The surface this antibody covered was mostly loops, bordered by strands and a stretch of helix, with acidic, polar and aromatic side chains lying close together. It belongs to a DUF3768 domain-containing protein from Alphaproteobacteria.

The target sequence: MSTLDTDRDALQEMQDEHTARIRELNDAFRTRTGLIAPWIALGELVITRGVAAHGNDFINRALEEVRAFSEFTESNDPWGEHDFGVFALDGVTLNWKVDCYDEERETASPDASDPAQTRRVLTVMLAEEY

The starting antibody Fv: VH: QVQLVQSGAEVKKPGASVKVSCKASGYGFLNYLINWMRQAPGQGLEWMGAIRVNRGRLTYADKFQGRVTFTLDTSISTAYMELSRLRSDDTAVYYCARADIHGPLLGIIFIWGQGTLVTVSS VL: DVVMTQSPLSLPVTLGQPASISCRSSQSVVNSNGIILLHWYLQKPGQSPQLLIYEASNRFSGVPDRFSGSGSGTDFTLKISRVEAEDVGVYYCMQQTKGTRTFGQGTKLEIK

Predicted starting complex, target first:
């Protein structure tokens, strides 16, 4: 085994652990319970106009689907971060995503595995709004 | 409908480096997977690698490992490709191209920049 | 590396006639979920490549239905049912297994 091959294996393992921590934090953020209004007021939940037009009952049920979403595969989650999903509700196709921003939400988080540097935002949208 | 806009043509001597820019317009740069390809005159397309913008994660094609560097400036929605120790057979049109990390075309290259001709001659 | 082999490399066609382009991979391009990671691109003269068919058989938005893709495993085909003048260019298959991408050599379609 060459020194280059050993270096690649060690780098890959550190990246896998970093990805697993991001996934863990994304899962915890998406699956948390509580009132929707505080999420929106804190800028941590975004409901797009298309989703909002379906009314509050639809929004609540859409969030139940987002919290319960578990069908991650190599095809739909190839980077293993659990940060995006597609689901249907009442014949409407929706997407959800978790974006990891810096503290000011101006650009990407410097390190999405570090909650102190990261502001997470969950967005629920119609598939056509993506 | 604005897409990816690349920097202008370059003429370089062997042994030099070249840095090609790729500016994305529109919304959502953080969700892009920027791919780099090249095409020598009269030849086919060759993939050089990719960078996932939101994490800065890189994949280089084996052929270019050690000579190519991808970087980003997310404040201006721009990706860069730098190729060092240029040879005459690096003369090619260099393309950046967008895939998304989410959505129905996840991982699939579907928007290409206009290309940048790099000519390496003594 | 997955090697992609196209045939023919040169394809002169009479307007209005069908055309068929073959692409063969040295390894399967089907992932563990059964998704075929094989795509087709057209590079018209003087232009950047454009996506035609993704995941073997899905037409990209705006691609006419005279284009169709088929195949599985290692053998793939792009068909044009009736060639039109705007179909002139070089056609490439491309695979994306395991995060790397390789193109076929290209098939130059010309009107004879």
């Amino acid at each position: 085994m060459s020194t280059l091959d050993t270096d690649r294996d060690a780098l890959q393992e550190m990246q896998d652990e970093h990805t697993a921590r991001i996934r863990e934090l994304n899962d915890a953020f998406r699956t948390r319970t509580g009132l929707i209004a505080p999420w929106i007021a804190l800028g941590e939940l975004v409901i797009t106009r298309g989703v909002a037009a379906h009314g509050n009952d639809f929004i609540n049920r859409a969030l139940e689907e987002v919290r319960a979403f578990s069908e991650f595969t190599e095809s739909n989650d190839p980077w293993g971060e659990h940060d995006f999903g597609v689901f249907a509700l009442d014949g409407v196709t929706l997407n959800w995503k978790v974006d990891c921003y810096d503290e000011e939400r101006e650009t990407a988080s410097p390190d999405a595995s570090d909650p102190a540097q990261t502001r997470r935002v969950l967005t629920v949208m119609l598939a056509e709004e993506y | 409908q604005v897409q990816l806009v690349q920097s202008g043509a370059e003429v370089k001597k062997p042994g030099a480096s070249v840095k090609v820019s790729c500016k994305a317009s529109g919304y959502g740069f953080l969700n892009y997977l920027i791919n780099w390809m090249r095409q020598a005159p009269g030849q086919g397309l060759e993939w050089m690698g990719a960078i996932r913008v939101n994490r800065g994660r890189l994949t280089y094609a084996d052929k270019f490992q050690g000579r190519v560097t991808f970087t980003l400036d997310t404040s201006i929605s721009t990706a860069y490709m730098e190729l060092s120790r240029l040879r005459s057979d690096d003369t090619a049109v260099y393309y950046c191209a967008r895939a998304d990390i989410h959505g129905p075309l996840l991982g699939i290259i579907f928007i290409w920049g206009q290309g940048t001709l790099v000519t390496v001659s003594s | 590396d997955v090697v992609m082999t196209q045939s023919p490399l040169s394809l002169p066609v009479t307007l209005g006639q069908p055309a068929s382009i073959s692409c063969r991979s040295s390894q399967s391009v089907v992932n563990s979920n059964g998704i075929i990671l094989l795509h087709w691109y057209l590079q018209k003269p003087g232009q950047s490549p454009q996506l035609l068919i993704y995941e073997a058989s899905n037409r990209f938005s705006g691609v006419p239905d005279r284009f169709s893709g088929s195949g599985s495993g290692t053998d793939f085909t792009l068909k044009i049912s009736r060639v039109e003048a705007e179909d002139v260019g070089v056609y490439y298959c491309m695979q994306q297994t395991k995060g790397t991408r390789t193109f076929g050599q290209g098939t130059k379609l010309e009107i004879k």

Every structure and outcome here came from a model's prediction, and none from an experiment. HC and LC mark the antibody's heavy and light chains, and numbering runs sequentially along each chain. Each round was compared with the current lead, initially the starting design.

## Round 1: Two light-chain loops

LC I35N/F60A made predicted binding much weaker. LC I35, in CDR-L1, had only grazed target S75, and LC F60, in CDR-L2, had no consistent partner. The variant could not be placed reliably, and such sparse contacts did not explain why.

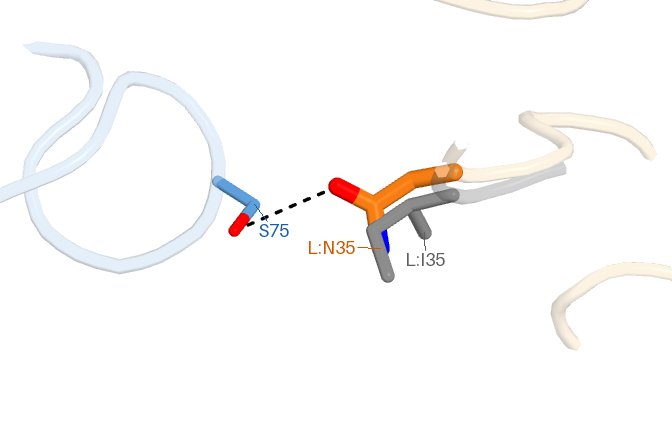
LC I35N is shown beside target S75, with the old side chain gray, the new one orange and the target blue. These views use one predicted model apiece and draw its polar contacts as dashes; a bond that most other predictions lack is treated as absent in the text.

## Round 2: HC 52 and 54

HC R52H/N54Q, in CDR-H2, was predicted to impair binding severely. HC R52 had rested against target W79 and formed a salt bridge with target E81, while HC N54 only brushed target D83 and A108. No dependable pose emerged. The arginine seemed the likelier loss, but the changes came together.

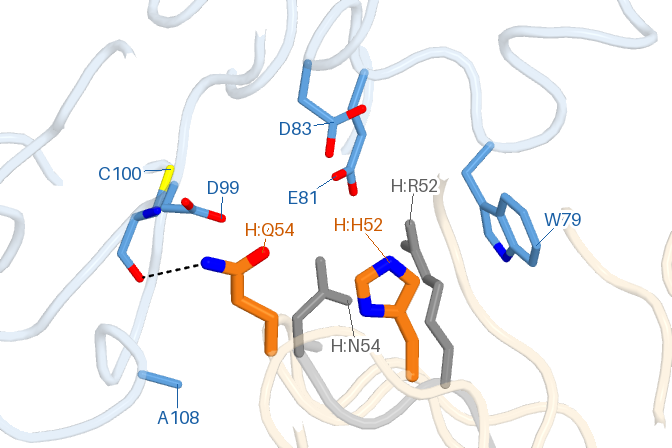
HC R52H/N54Q is shown with target W79, E81, D83, D99, C100 and A108.

## Round 3: HC 52 and LC 32

With HC R52N/LC S32D, predicted binding was greatly reduced, and the antibody's placement was uncertain. Asparagine lacked the charge to pair with target E81. In CDR-L1, aspartate replaced a serine that had hydrogen-bonded to target E74, possibly setting two acids against each other. Either could have mattered.

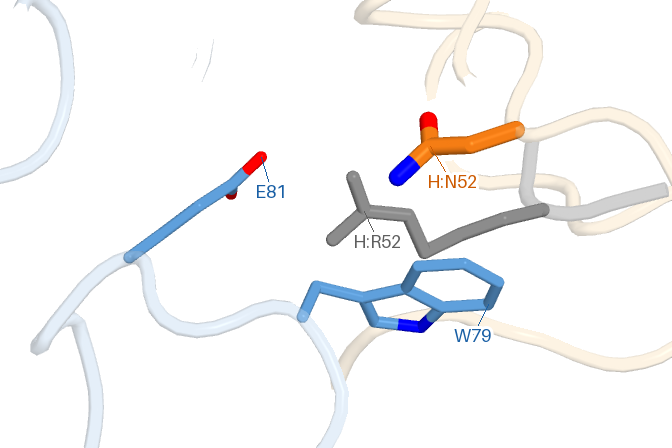
HC R52N is shown with target W79 and E81.

## Round 4: Leucine at HC 52

HC R52L alone gave weaker predicted binding. Leucine kept the contact with target W79 but lost the salt bridge to target E81, and the antibody shifted, bringing HC Y27 onto the target. Hydrophobic contact apparently did only part of the arginine's job.

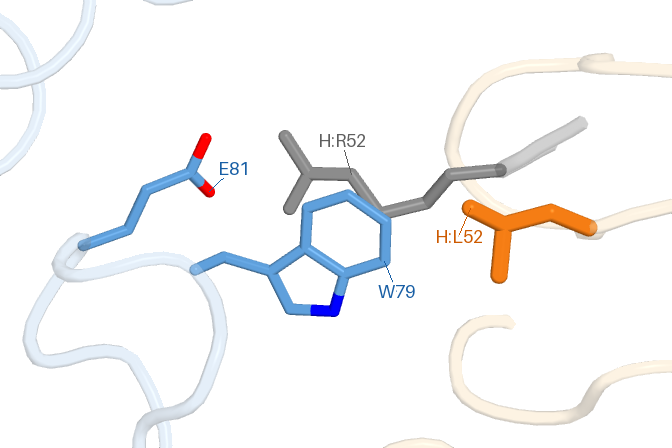
HC R52L appears beside target W79 and E81.

## Round 5: Aspartate at LC 33

LC N33D, in CDR-L1, was predicted to improve binding greatly, and the variant became the current lead. Asparagine had touched and hydrogen-bonded only target S75. In a shifted pose, aspartate kept those contacts and added hydrogen bonds to target T73 and the backbone of target E74 and S75. A carboxylate readily accepts bonds from hydroxyls and backbone amides, which probably suited this loop. HC R52 also gained a salt bridge to target D83.

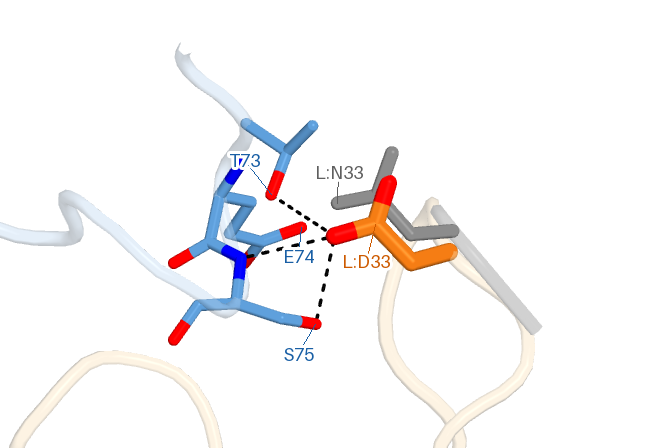
LC N33D is shown with target T73, E74 and S75.

## Round 6: Histidine at LC 31

Predicted binding was reduced by LC N31H. The CDR-L1 asparagine had leaned on target E74 and hydrogen-bonded to target S75; histidine bonded to target E74 instead. The pose moved, and LC S32 and LC D33 each lost a hydrogen bond, suggesting that the larger ring disturbed its neighbours.

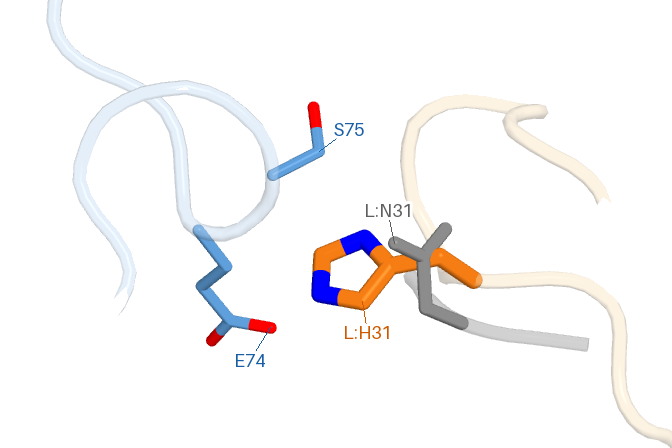
LC N31H appears with target E74 and S75.

## Round 7: HC 101 and LC 31

HC I101T/LC N31E left predicted binding far weaker. In CDR-H3, threonine still touched target W79, as isoleucine had. The new glutamate, however, lost the bond to target S75 and sat near negatively charged target E74. Repulsion was a plausible cause, though neither change was tested alone.

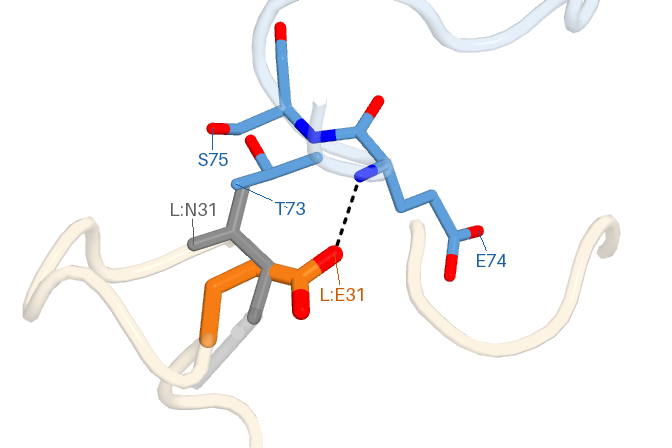
LC N31E is shown with target T73, E74 and S75, the old binder laid onto the new pose.

## Round 8: Arginine at LC 33

LC D33R sharply reduced predicted binding and yielded no trustworthy pose. A positive charge near target E74 might look attractive, but aspartate had been accepting hydrogen bonds from that loop. Arginine, a long donor, presumably could not take its place.

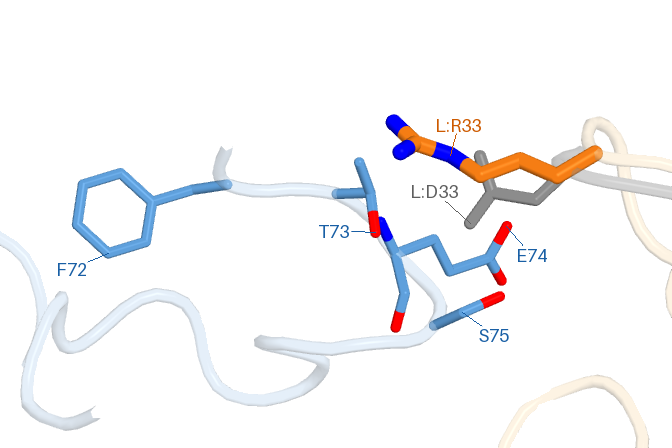
LC D33R is laid onto the earlier pose beside target F72, T73, E74 and S75.

## Round 9: HC 55 and 57

Predicted binding was weaker with HC R55Y/R57Q, in CDR-H2. Tyrosine kept the packing against target E81, C100 and A112 and reached target I22, but gave up a salt bridge to target E81. Glutamine lost the hydrogen bond to target T19. The extra packing apparently fell short of these losses, whose separate costs remained unknown.

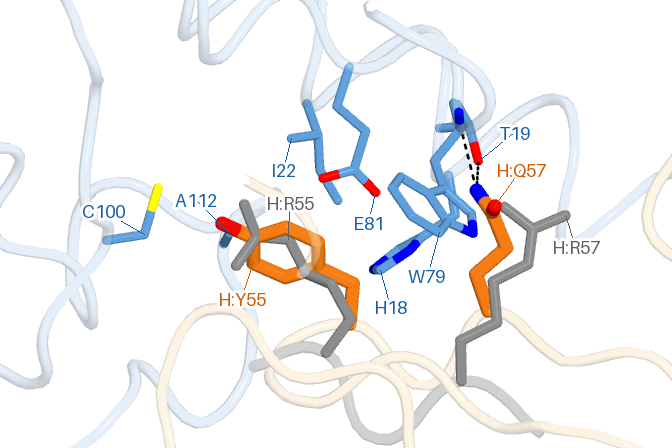
HC R55Y/R57Q is shown with target H18, T19, I22, W79, E81, C100 and A112.

## Round 10: Phenylalanine at HC 106

HC L106F, in CDR-H3, left predicted binding essentially unchanged and was not kept. Leucine had touched target N76 and P78; phenylalanine held only the proline. A new hydrogen bond from the HC I101 backbone to target W79 may have compensated.

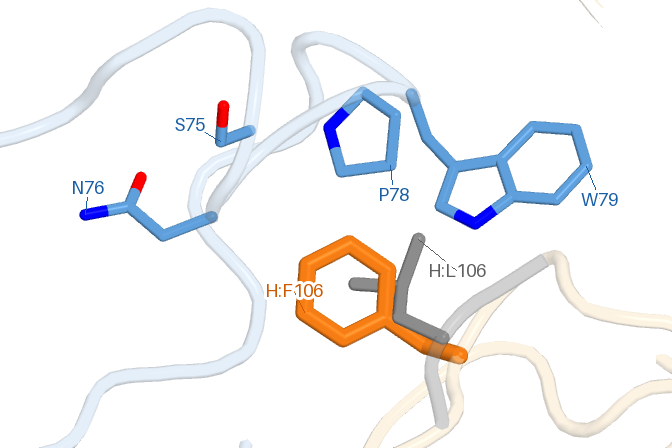
HC L106F appears with target S75, N76, P78 and W79.

## Round 11: Glycine at HC 102

HC H102G was predicted to impair binding heavily. This CDR-H3 histidine had hydrogen-bonded to target D83 and lain against target F84, whereas glycine scarcely reached the surface. Removing the ring probably left a gap and may have loosened the loop.

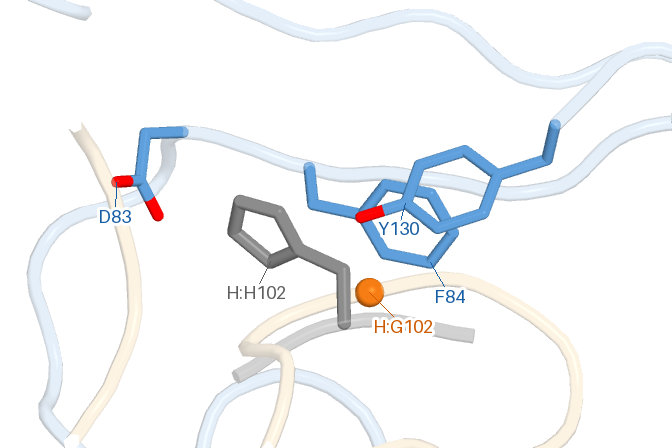
HC H102G is shown with target D83, F84 and Y130.

## Round 12: Tyrosine at LC 33

With LC D33Y, predicted binding was much weaker, and no convincing arrangement emerged. A bulky, neutral ring presumably could not reproduce the compact hydrogen-bond network that aspartate had made with target T73, E74 and S75.

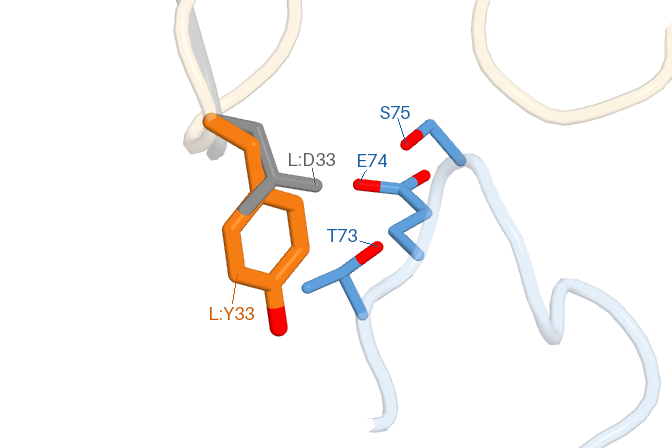
LC D33Y appears beside target T73, E74 and S75.

## Round 13: Threonine at HC 58

HC L58T made predicted binding stronger and joined LC N33D in the current lead. Neither residue at this CDR-H2 position touched the target consistently. Next door, HC R57 gained a hydrogen bond to target H18, while HC R52 lost its bridge to target D83. The benefit seemed indirect, and the contacts did not settle its cause.

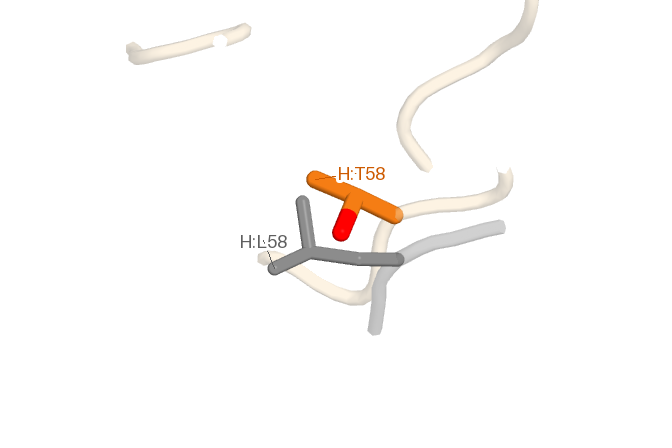
HC L58T is shown with no target residue close enough to draw.

## Round 14: Isoleucine at HC 52

Predicted binding was greatly reduced by HC R52I. Like leucine earlier, isoleucine stayed against target W79 without bridging to target E81, and HC R57 also lost its bond to target H18. Both single changes pointed to a need for the arginine's charge and reach.

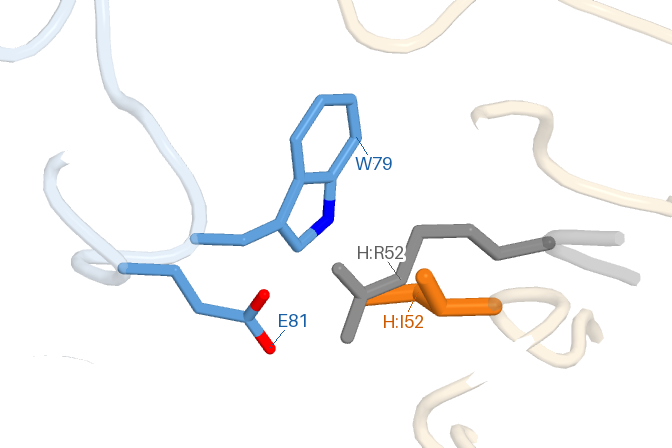
HC R52I is shown with target W79 and E81.

## Round 15: HC 106 revisited

HC L106F, now alongside HC T58, gave far weaker predicted binding. In this lead, leucine touched target W79 as well as N76 and P78, while phenylalanine touched target S75 and P78. Having the tryptophan contact to lose may explain the difference from round 10.

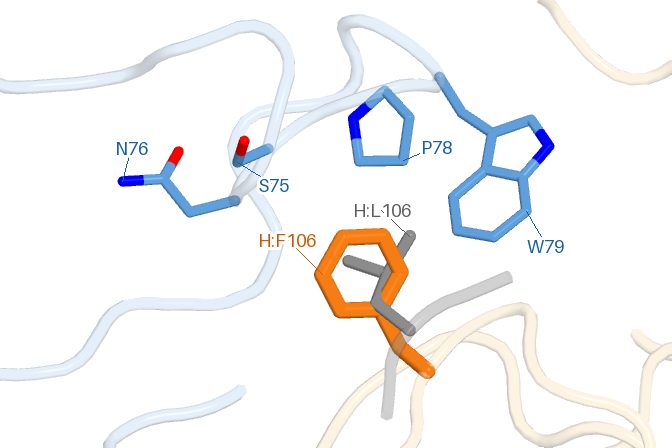
HC L106F is shown beside target S75, N76, P78 and W79.

## Round 16: HC 31 and LC 101

Predicted binding was improved by HC N31D/LC R101G, and both changes were kept. In CDR-H1, aspartate traded a hydrogen bond to target Y130 for a salt bridge with target K97, despite lying near acidic target D99. LC 101, in CDR-L3, had no lasting target contact before or after. HC H102 gained packing against target Y130 but lost its bond to target D83. The salt bridge offered a plausible explanation, but neither change was isolated.

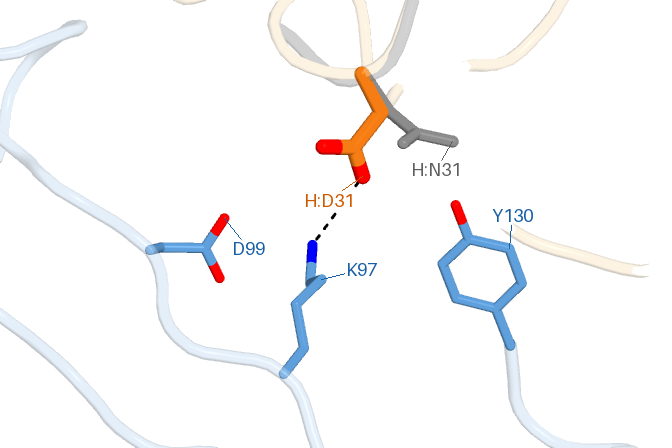
HC N31D appears with target K97, D99 and Y130.

## What this target wanted

The best design carried HC N31D/L58T and LC N33D/R101G. Its predicted binding was far stronger than the starting design's, and its interface was modelled with confidence.

Its sequence: VH: QVQLVQSGAEVKKPGASVKVSCKASGYGFLDYLINWMRQAPGQGLEWMGAIRVNRGRTTYADKFQGRVTFTLDTSISTAYMELSRLRSDDTAVYYCARADIHGPLLGIIFIWGQGTLVTVSS VL: DVVMTQSPLSLPVTLGQPASISCRSSQSVVNSDGIILLHWYLQKPGQSPQLLIYEASNRFSGVPDRFSGSGSGTDFTLKISRVEAEDVGVYYCMQQTKGTGTFGQGTKLEIK

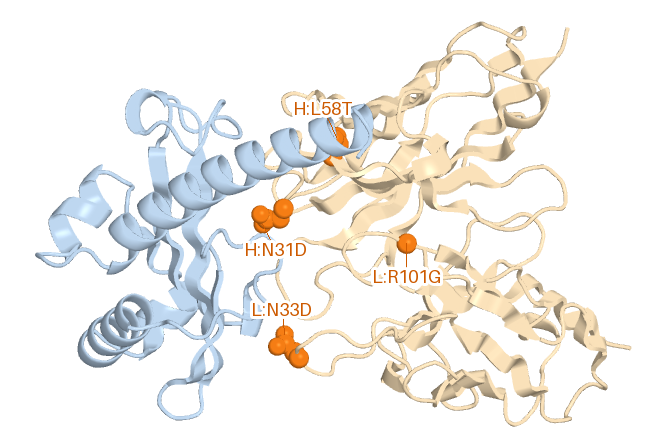
The final complex shows the target in pale blue and the binder in pale orange, with side chains that differ from the start as orange spheres.

The predictions favored small polar side chains against the target loop from T73 to S75: above all aspartate at LC 33, supported by asparagine at LC 31 and serine at LC 32. Around target W79 and E81, they favored arginine at HC 52, which supplied both packing and charge. CDR-H3 was best served by histidine at HC 102, against target F84, and leucine at HC 106, against target N76, P78 and W79. Threonine was preferred at HC 58 without any steady contact of its own. Support for arginines at HC 55 and 57, and for HC D31 facing target K97 together with LC G101, came only from paired changes.

The predictions disfavored bulky residues at LC 33, histidine and possibly glutamate at LC 31, aliphatic replacements at HC 52, glycine at HC 102 and, depending on context, phenylalanine at HC 106. Charge alone was a poor guide: beside acidic target E74, an aspartate that could accept the loop's hydrogen bonds was predicted to bind far better than an arginine.